User: The target is the FAD-binding FR-type domain of putative respiratory burst oxidase homolog protein J from Arabidopsis thaliana, and the binder is a nanobody.

Target sequence: EHNHRVHIIKAIVYSGNVLALYMTKPQGFKYKSGMYMFVKCPDISKFEWHPFSITSAPGDEYLSVHIRALGDWTSELRNRFAETCEPHQKSKPSPNDLIRMETRARGANPHVEESQALFPRIFIKGPYGAPAQS

Starting nanobody: QVQLVESGGGLVQAGGSLRLSCAASGYTSSLNWMGWYRQAPGKERELVAGINLPGGTPYYADSVKGRFTISRDNAKNTVYLQMNSLKPEDTAVYYCAALDSSLGNYYYWGQGTQVTVSS

This is the structural model for those sequences.
């Protein structure tokens, strides 16, 4: 049983209220198509784990989940990612509500912008699911 | 499109047993997980147990391992939570949840059933 803090590579909110999270893949995290994992965001609830089917391919360098924000917890998750990413510069209104999470800045001078770009903390457990048929 | 109906809650003395049921109805073909959460007064909601559909390995929270068993009726979209050796700290509203993996992951929730364990 492993509990991993992951780093968010990007977050995208699509029309139809879908949040896509792309995150770093923990070392040794192996799964097969059709498996799921539990996700926790302590900034929403310190104890509540939610299962999501893993949407990245097993060979991808990242993990992803696509979450339709229809419930209280999933809507709060979407909102917190949207809130974190929304201040980024934009040109024209987009019909697709595309939100891109900024990576933390690294520099010779750690500064207030890194603190203000705090992203929701994401932990995962897994993978879980039935073994693939051989 | 999916409705979850819980049953089996009630009042029981410490050390006793209850069996919760959750029947899923409607357009259930894309459900790939069902499980149970609970929420005690003044506490955050927590995951108790879950199971892959069809027939995956069950998951249990540490606080209920060895006392609770989740199972599924193979012919139906119904899951059960057998709760044995109940303790007062198991008192909570128990909610059934189901994960639909089609076109993005999302949950259906039941309305909840009260479990009260008296000393």
């Amino acid at each position: 049983e492993h509990n991993h803090r992951v780093h968010i590579i990007k977050a995208i909110v699509y029309s139809g209220n879908v949040l896509a999270l792309y995150m770093t893949k923990p070392q040794g995290f192996k799964y097969k198509s059709g498996m799921y994992m539990f996700v926790k965001c302590p900034d929403i609830s310190k104890f509540e784990w939610h299962p999501f089917s893993i949407t990245s391919a097993p060979g991808d360098e990242y993990l992803s989940v696509h979450i339709r924000a229809l419930g209280d917890w999933t809507s709060e998750l979407r909102n917190r990612f949207a809130e974190t990413c929304e201040p980024h510069q934009k040109s024209k209104p987009s019909p697709n509500d595309l939100i891109r999470m900024e990576t933390r800045a690294r520099g010779a001078n750690p500064h207030v912008e890194e603190s203000q770009a705090l992203f929701p903390r994401i932990f995962i457990k897994g993978p879980y699911g039935a073994p693939a048929q051989s | 499109q999916v409705q979850l109906v819980e049953s089996g809650g009630g009042l029981v003395q410490a050390g006793g047993s209850l069996r919760l049921s959750c029947a899923a109805s409607g357009y259930t073909s894309s459900l790939n997980w069902m499980g149970w959460y609970r929420q005690a007064p003044g506490k955050e909601r927590e995951l108790v147990a879950g199971i892959n559909l069809p027939g995956g390995t069950p998951y249990y929270a540490d606080s209920v391992k060895g006392r609770f068993t989740i199972s599924r009726d193979n012919a139906k979209n119904t899951v059960y939570l057998q709760m044995n050796s109940l303790k007062p700290e198991d008192t909570a509203v128990y909610y059934c949840a189901a994960l639909d993996s089609s076109l993005g992951n999302y949950y259906y929730w039941g309305q909840g059933t009260q479990v009260t364990v008296s000393s």

Where do they meet?

Expert: The site spans target strands carrying Val18, Tyr36, Phe38, His50 to Ser53 and Val65 to Arg68, with loop residues such as Glu48, Leu70 and Tyr128. Numbering is sequential along each chain, not by an antibody scheme. All structures and binding outcomes here are computed, not measured.

User: What does Tyr107Asp do in the binder's CDR3?

Expert: Tyr107 lies against target His50, Pro51 and Phe52, hydrogen bonding to His50 and the Pro51 backbone. With aspartate, computed binding goes down sharply. No reliable bound arrangement emerges, probably because a small, charged group cannot replace the ring's packing.

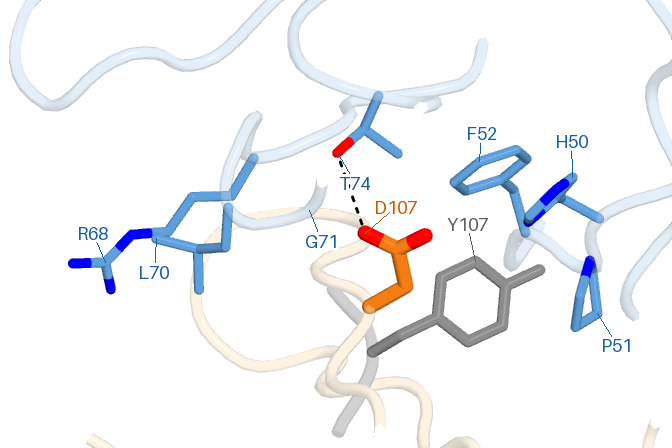
Tyr107Asp, old side chain gray and new orange, with target residues including His50, Pro51 and Phe52 in blue. In every panel, a dashed line is a polar contact in that particular model; the text counts only contacts that most of the models share.

User: And Trp33Phe, in CDR1?

Expert: Trp33 touches target Tyr36, Phe38 and Pro51. This design is a poorer predicted binder than the start. Phenylalanine reaches the same residues, but its smaller ring may cover them less fully.

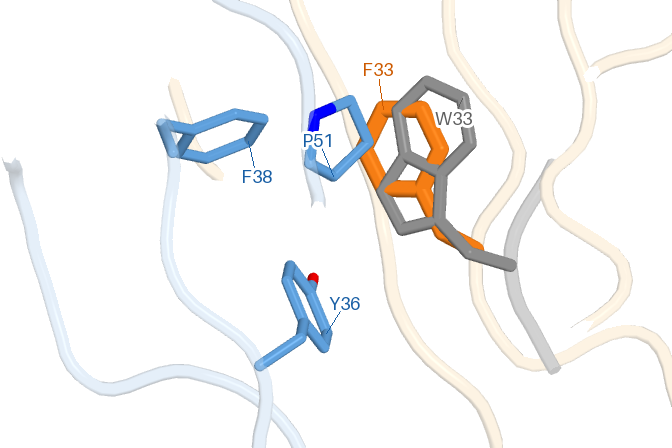
Trp33Phe beside target Tyr36, Phe38 and Pro51.

User: What about Leu103Tyr, in CDR3?

Expert: The backbone of Leu103 hydrogen bonds to target Arg68. The predicted effect is negative. Tyrosine finds no lasting contact, and binder Tyr37 stops packing against target Glu48, so the bulkier residue may shift the fit.

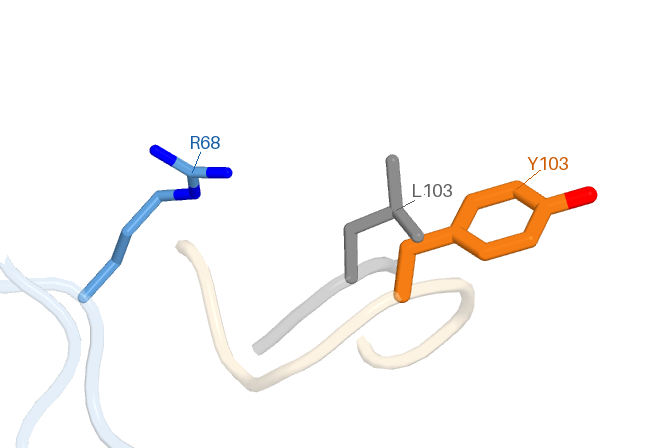
Leu103Tyr with target Arg68.

User: How does Leu99Ile fare in the same loop?

Expert: Leu99 rests on target Pro51 and Phe52. Isoleucine is predicted to diminish binding greatly, and the complex cannot be modelled with confidence. Both residues are hydrophobic and equal in size, which suggests that where the side chain branches matters.

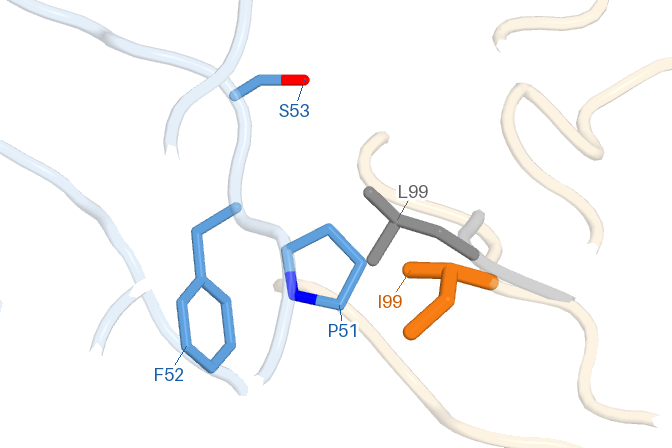
Leu99Ile near target Pro51, Phe52 and Ser53.

User: What happens with Gly104Leu?

Expert: This CDR3 glycine only grazes target His66 and Arg68. Computed binding goes up, so this design replaces the start as the incumbent, on which substitutions are built. Leucine meets target Val18 and forms a backbone-to-backbone hydrogen bond with Arg68, while binder Leu103 loses its bond there. Binder Tyr37 gains one to target His50. Covering the nonpolar valine is a plausible source of the gain.

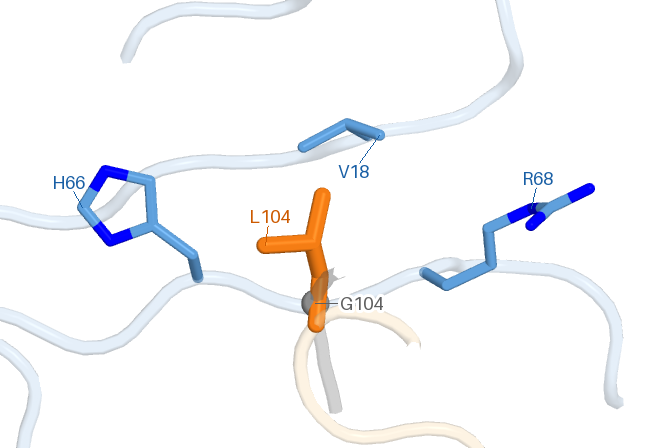
Gly104Leu with target Val18, His66 and Arg68.

User: And Tyr107Phe?

Expert: In the incumbent, Tyr107 contacts target His50, Pro51 and Phe52 and hydrogen bonds to the Pro51 backbone. The design is a far better predicted binder and becomes the incumbent. Phenylalanine stays against His50 and Pro51. Binder Asn105 now touches target Ile67 and binder Tyr106 hydrogen bonds to target Arg68, though binder Tyr37 loses His50. Burying the hydroxyl may cost more than its bond repays, or removing it may let CDR3 settle better.

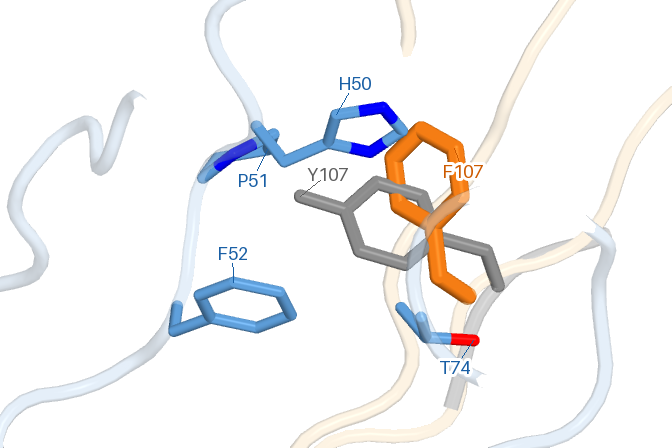
Tyr107Phe beside target His50, Pro51 and Phe52.

User: What does Tyr59Phe do in CDR2?

Expert: Tyr59 touches target Phe38, Lys125 and Tyr128, with a hydrogen bond to Lys125. Computed binding is about level, so the incumbent stays. Phenylalanine keeps Phe38 and Tyr128 but loses Lys125, and binder Asn105 loses target Ile67. The bond to Lys125 seems dispensable.

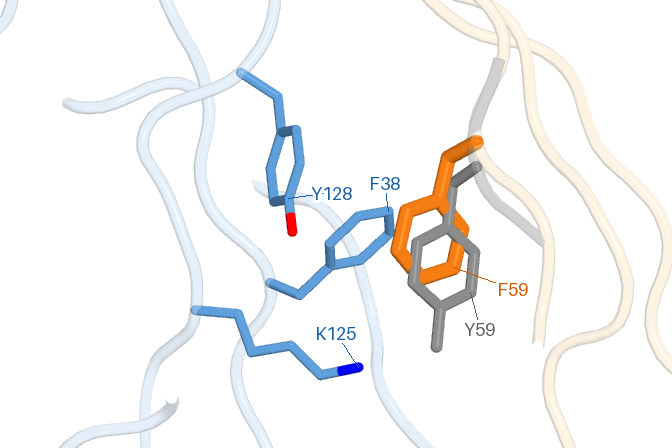
Tyr59Phe with target Phe38, Lys125 and Tyr128.

User: How about Tyr59Lys?

Expert: This replaces the same tyrosine, set against target Phe38, Lys125 and Tyr128. It is predicted to boost binding and is carried into the incumbent. Lysine touches only Tyr128, so the contacts do not explain the gain.

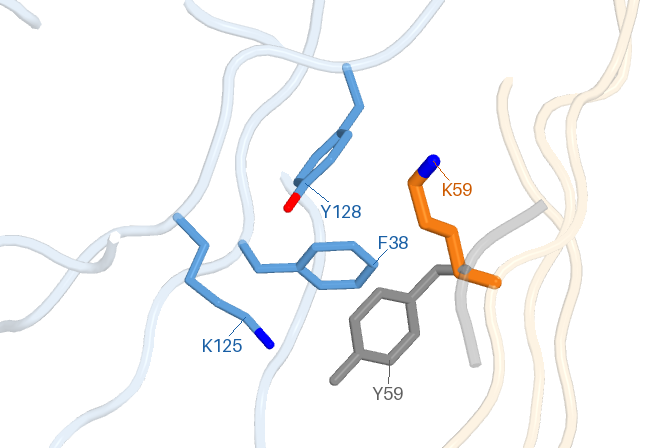
Tyr59Lys near target Phe38, Lys125 and Tyr128.

User: What comes of Tyr106Gln, in CDR3?

Expert: Tyr106 lies against target Arg68 and Leu70 and hydrogen bonds to Arg68. The predicted effect is strongly negative. Glutamine touches both but lacks that bond. Binder Ser101 loses its hydrogen bond to target Ser53, and binder Asn105 loses both target Ile67 and a backbone pairing with His66. Binder Leu103 gains contact with target Thr55, and binder Leu104 a backbone bond with Arg68, but these apparently do not offset the losses.

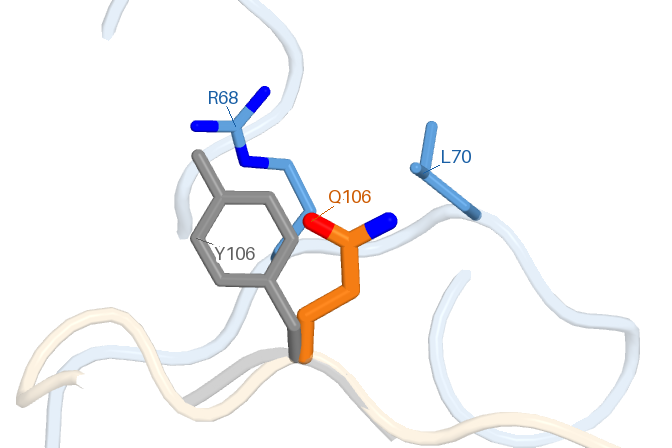
Tyr106Gln beside target Arg68 and Leu70.

User: And Phe107Leu?

Expert: Phe107 sits on target His50 and Pro51. Computed binding goes down. Leucine keeps both contacts, while binder framework residue Arg45 loses its salt bridge to target Asp72. A flat ring probably fits this surface better than a branched chain.

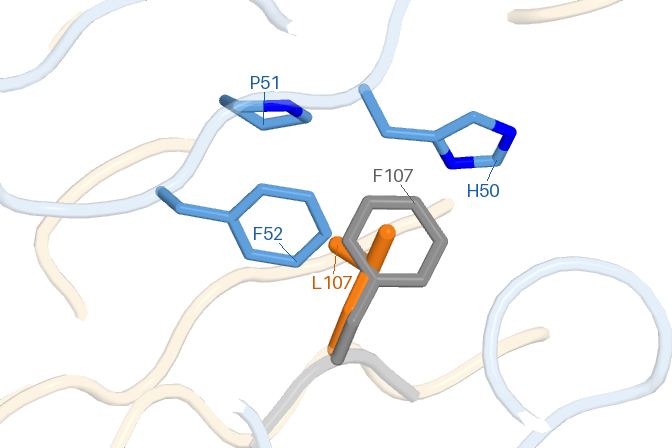
Phe107Leu with target His50, Pro51 and Phe52.

User: What does Tyr106Ile do?

Expert: It removes the tyrosine that bonds to target Arg68 and leans on Arg68 and Leu70. Predicted binding is essentially unchanged, and the incumbent stands. Isoleucine keeps the packing without the hydrogen bond, suggesting that neither ring nor bond is required while neighbouring contacts hold.

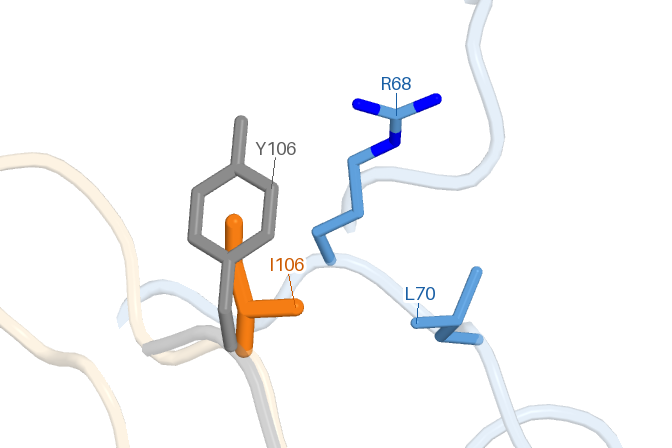
Tyr106Ile near target Arg68 and Leu70.

User: And Tyr106Glu?

Expert: Again the tyrosine's contacts with target Arg68 and Leu70 are at stake. The predicted effect is roughly neutral, so tyrosine stays. Glutamate touches both residues and forms a salt bridge with Arg68. The loop's other contacts change just as with glutamine, so the charge pairing may compensate where the neutral amide cannot.

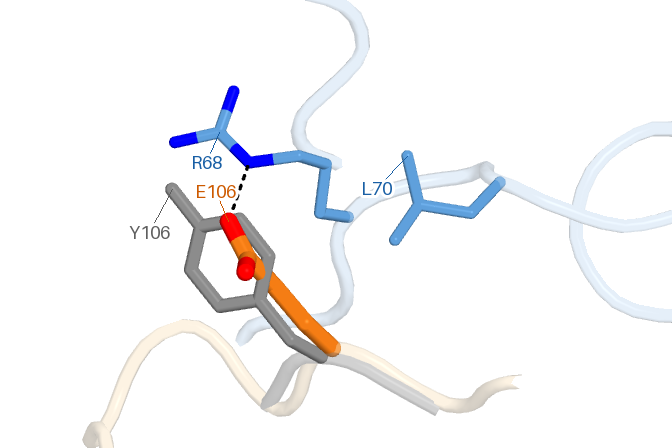
Tyr106Glu with target Arg68 and Leu70.

User: How does Leu99Lys fare?

Expert: Leu99 still covers target Pro51 and Phe52. This design is a much poorer predicted binder, with no dependable placement on the target. Burying a charge against those nonpolar residues is probably costly and, as with isoleucine, leucine's shape is lost.

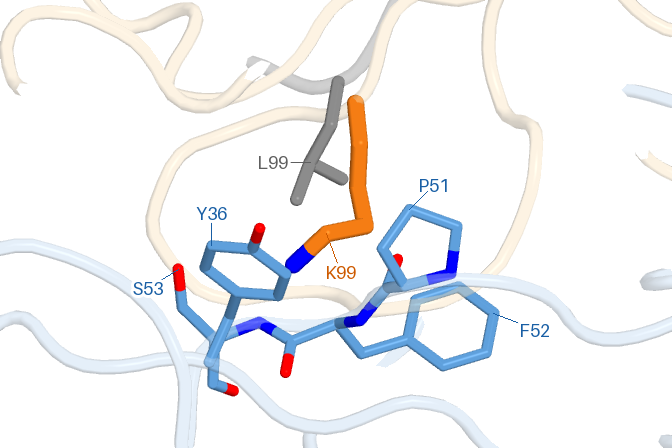
Leu99Lys overlaid on the incumbent's pose, with target Tyr36, Pro51, Phe52 and Ser53.

User: What about Leu104Glu?

Expert: Leu104 now contacts target Val18 and His66. Computed binding goes down steeply, and no convincing complex emerges. The patch by Val18 likely suits a hydrocarbon side chain, whereas a carboxylate would shed water for little return.

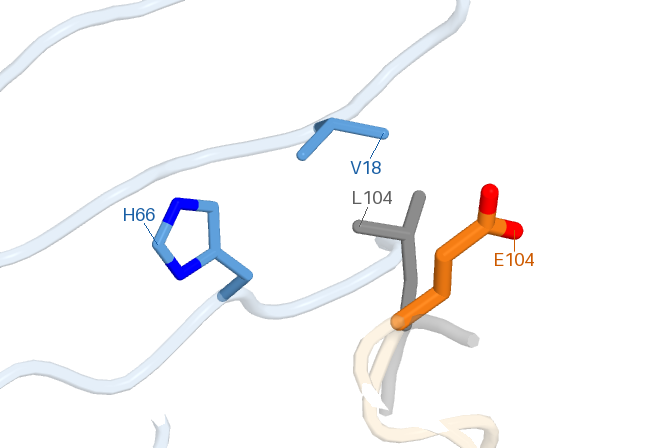
Leu104Glu beside target Val18 and His66.

User: What happens with Asn105Thr, in CDR3?

Expert: Asn105 nestles against target Phe52, Ser53 and Ile67. Its side chain hydrogen bonds to the backbone of Ser53 and His66, and its own backbone pairs with His66 and Arg68. Threonine is predicted to diminish binding severely, leaving the bound arrangement uncertain. Shorter and branched, it presumably cannot bridge the strands as the amide does.

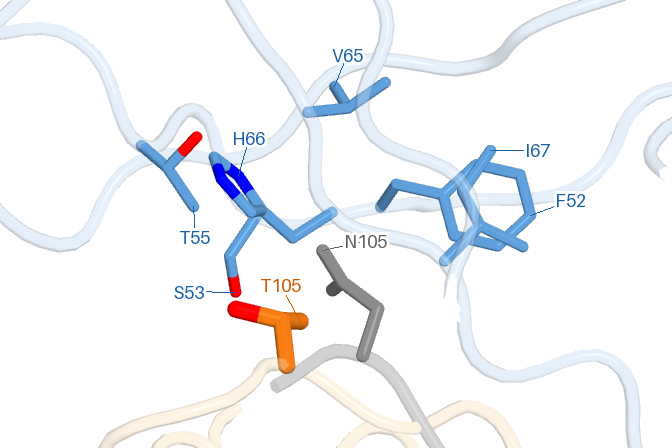
Asn105Thr among target Phe52, Ser53, His66 and Ile67.

User: And Asn32Ala, in CDR1?

Expert: Asn32 hydrogen bonds to target Ser53 in the starting design but only brushes it in the incumbent. Computed binding holds about steady, and the substitution is not kept. Alanine also just skims Ser53, so this side chain appears to contribute little.

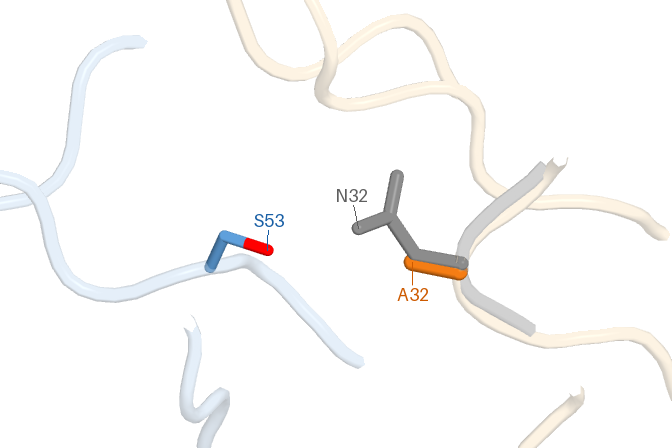
Asn32Ala with target Ser53.

User: Which design is best overall?

Expert: The one carrying Tyr59Lys/Gly104Leu/Tyr107Phe, a far better predicted binder than the start.

Its sequence: QVQLVESGGGLVQAGGSLRLSCAASGYTSSLNWMGWYRQAPGKERELVAGINLPGGTPKYADSVKGRFTISRDNAKNTVYLQMNSLKPEDTAVYYCAALDSSLLNYFYWGQGTQVTVSS

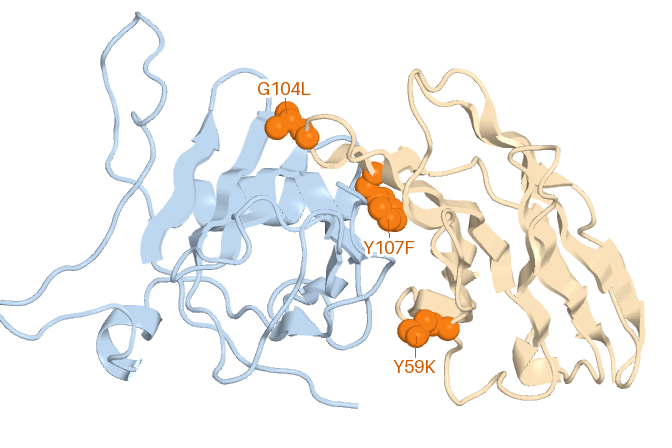
The final complex, target pale blue and binder pale orange, with side chains that differ from the start as orange spheres.

User: What does this target want from a binder?

Expert: The predictions favor a closely fitted CDR3: leucine at 99 on target Pro51 and Phe52, leucine at 104 on target Val18 and His66, asparagine at 105 bonding to the target backbone, and phenylalanine at 107 on target His50 and Pro51. Binder position 106, beside target Arg68 and Leu70, accepts tyrosine, isoleucine or glutamate.

Elsewhere they favor tryptophan at binder position 33, over target Tyr36, Phe38 and Pro51, and lysine at 59, by target Tyr128. Binder framework residues Tyr37, Glu44, Arg45, Leu47 and Trp109 also make contact, though no substitution tests them.

In the binder, the predictions argue against lysine at 99, glutamate at 104 and aspartate at 107, all charges facing largely nonpolar surface, and against tyrosine at 103 and glutamine at 106. They also disfavor seemingly conservative swaps that alter a fitted shape: phenylalanine at 33, isoleucine at 99, threonine at 105 and leucine at 107.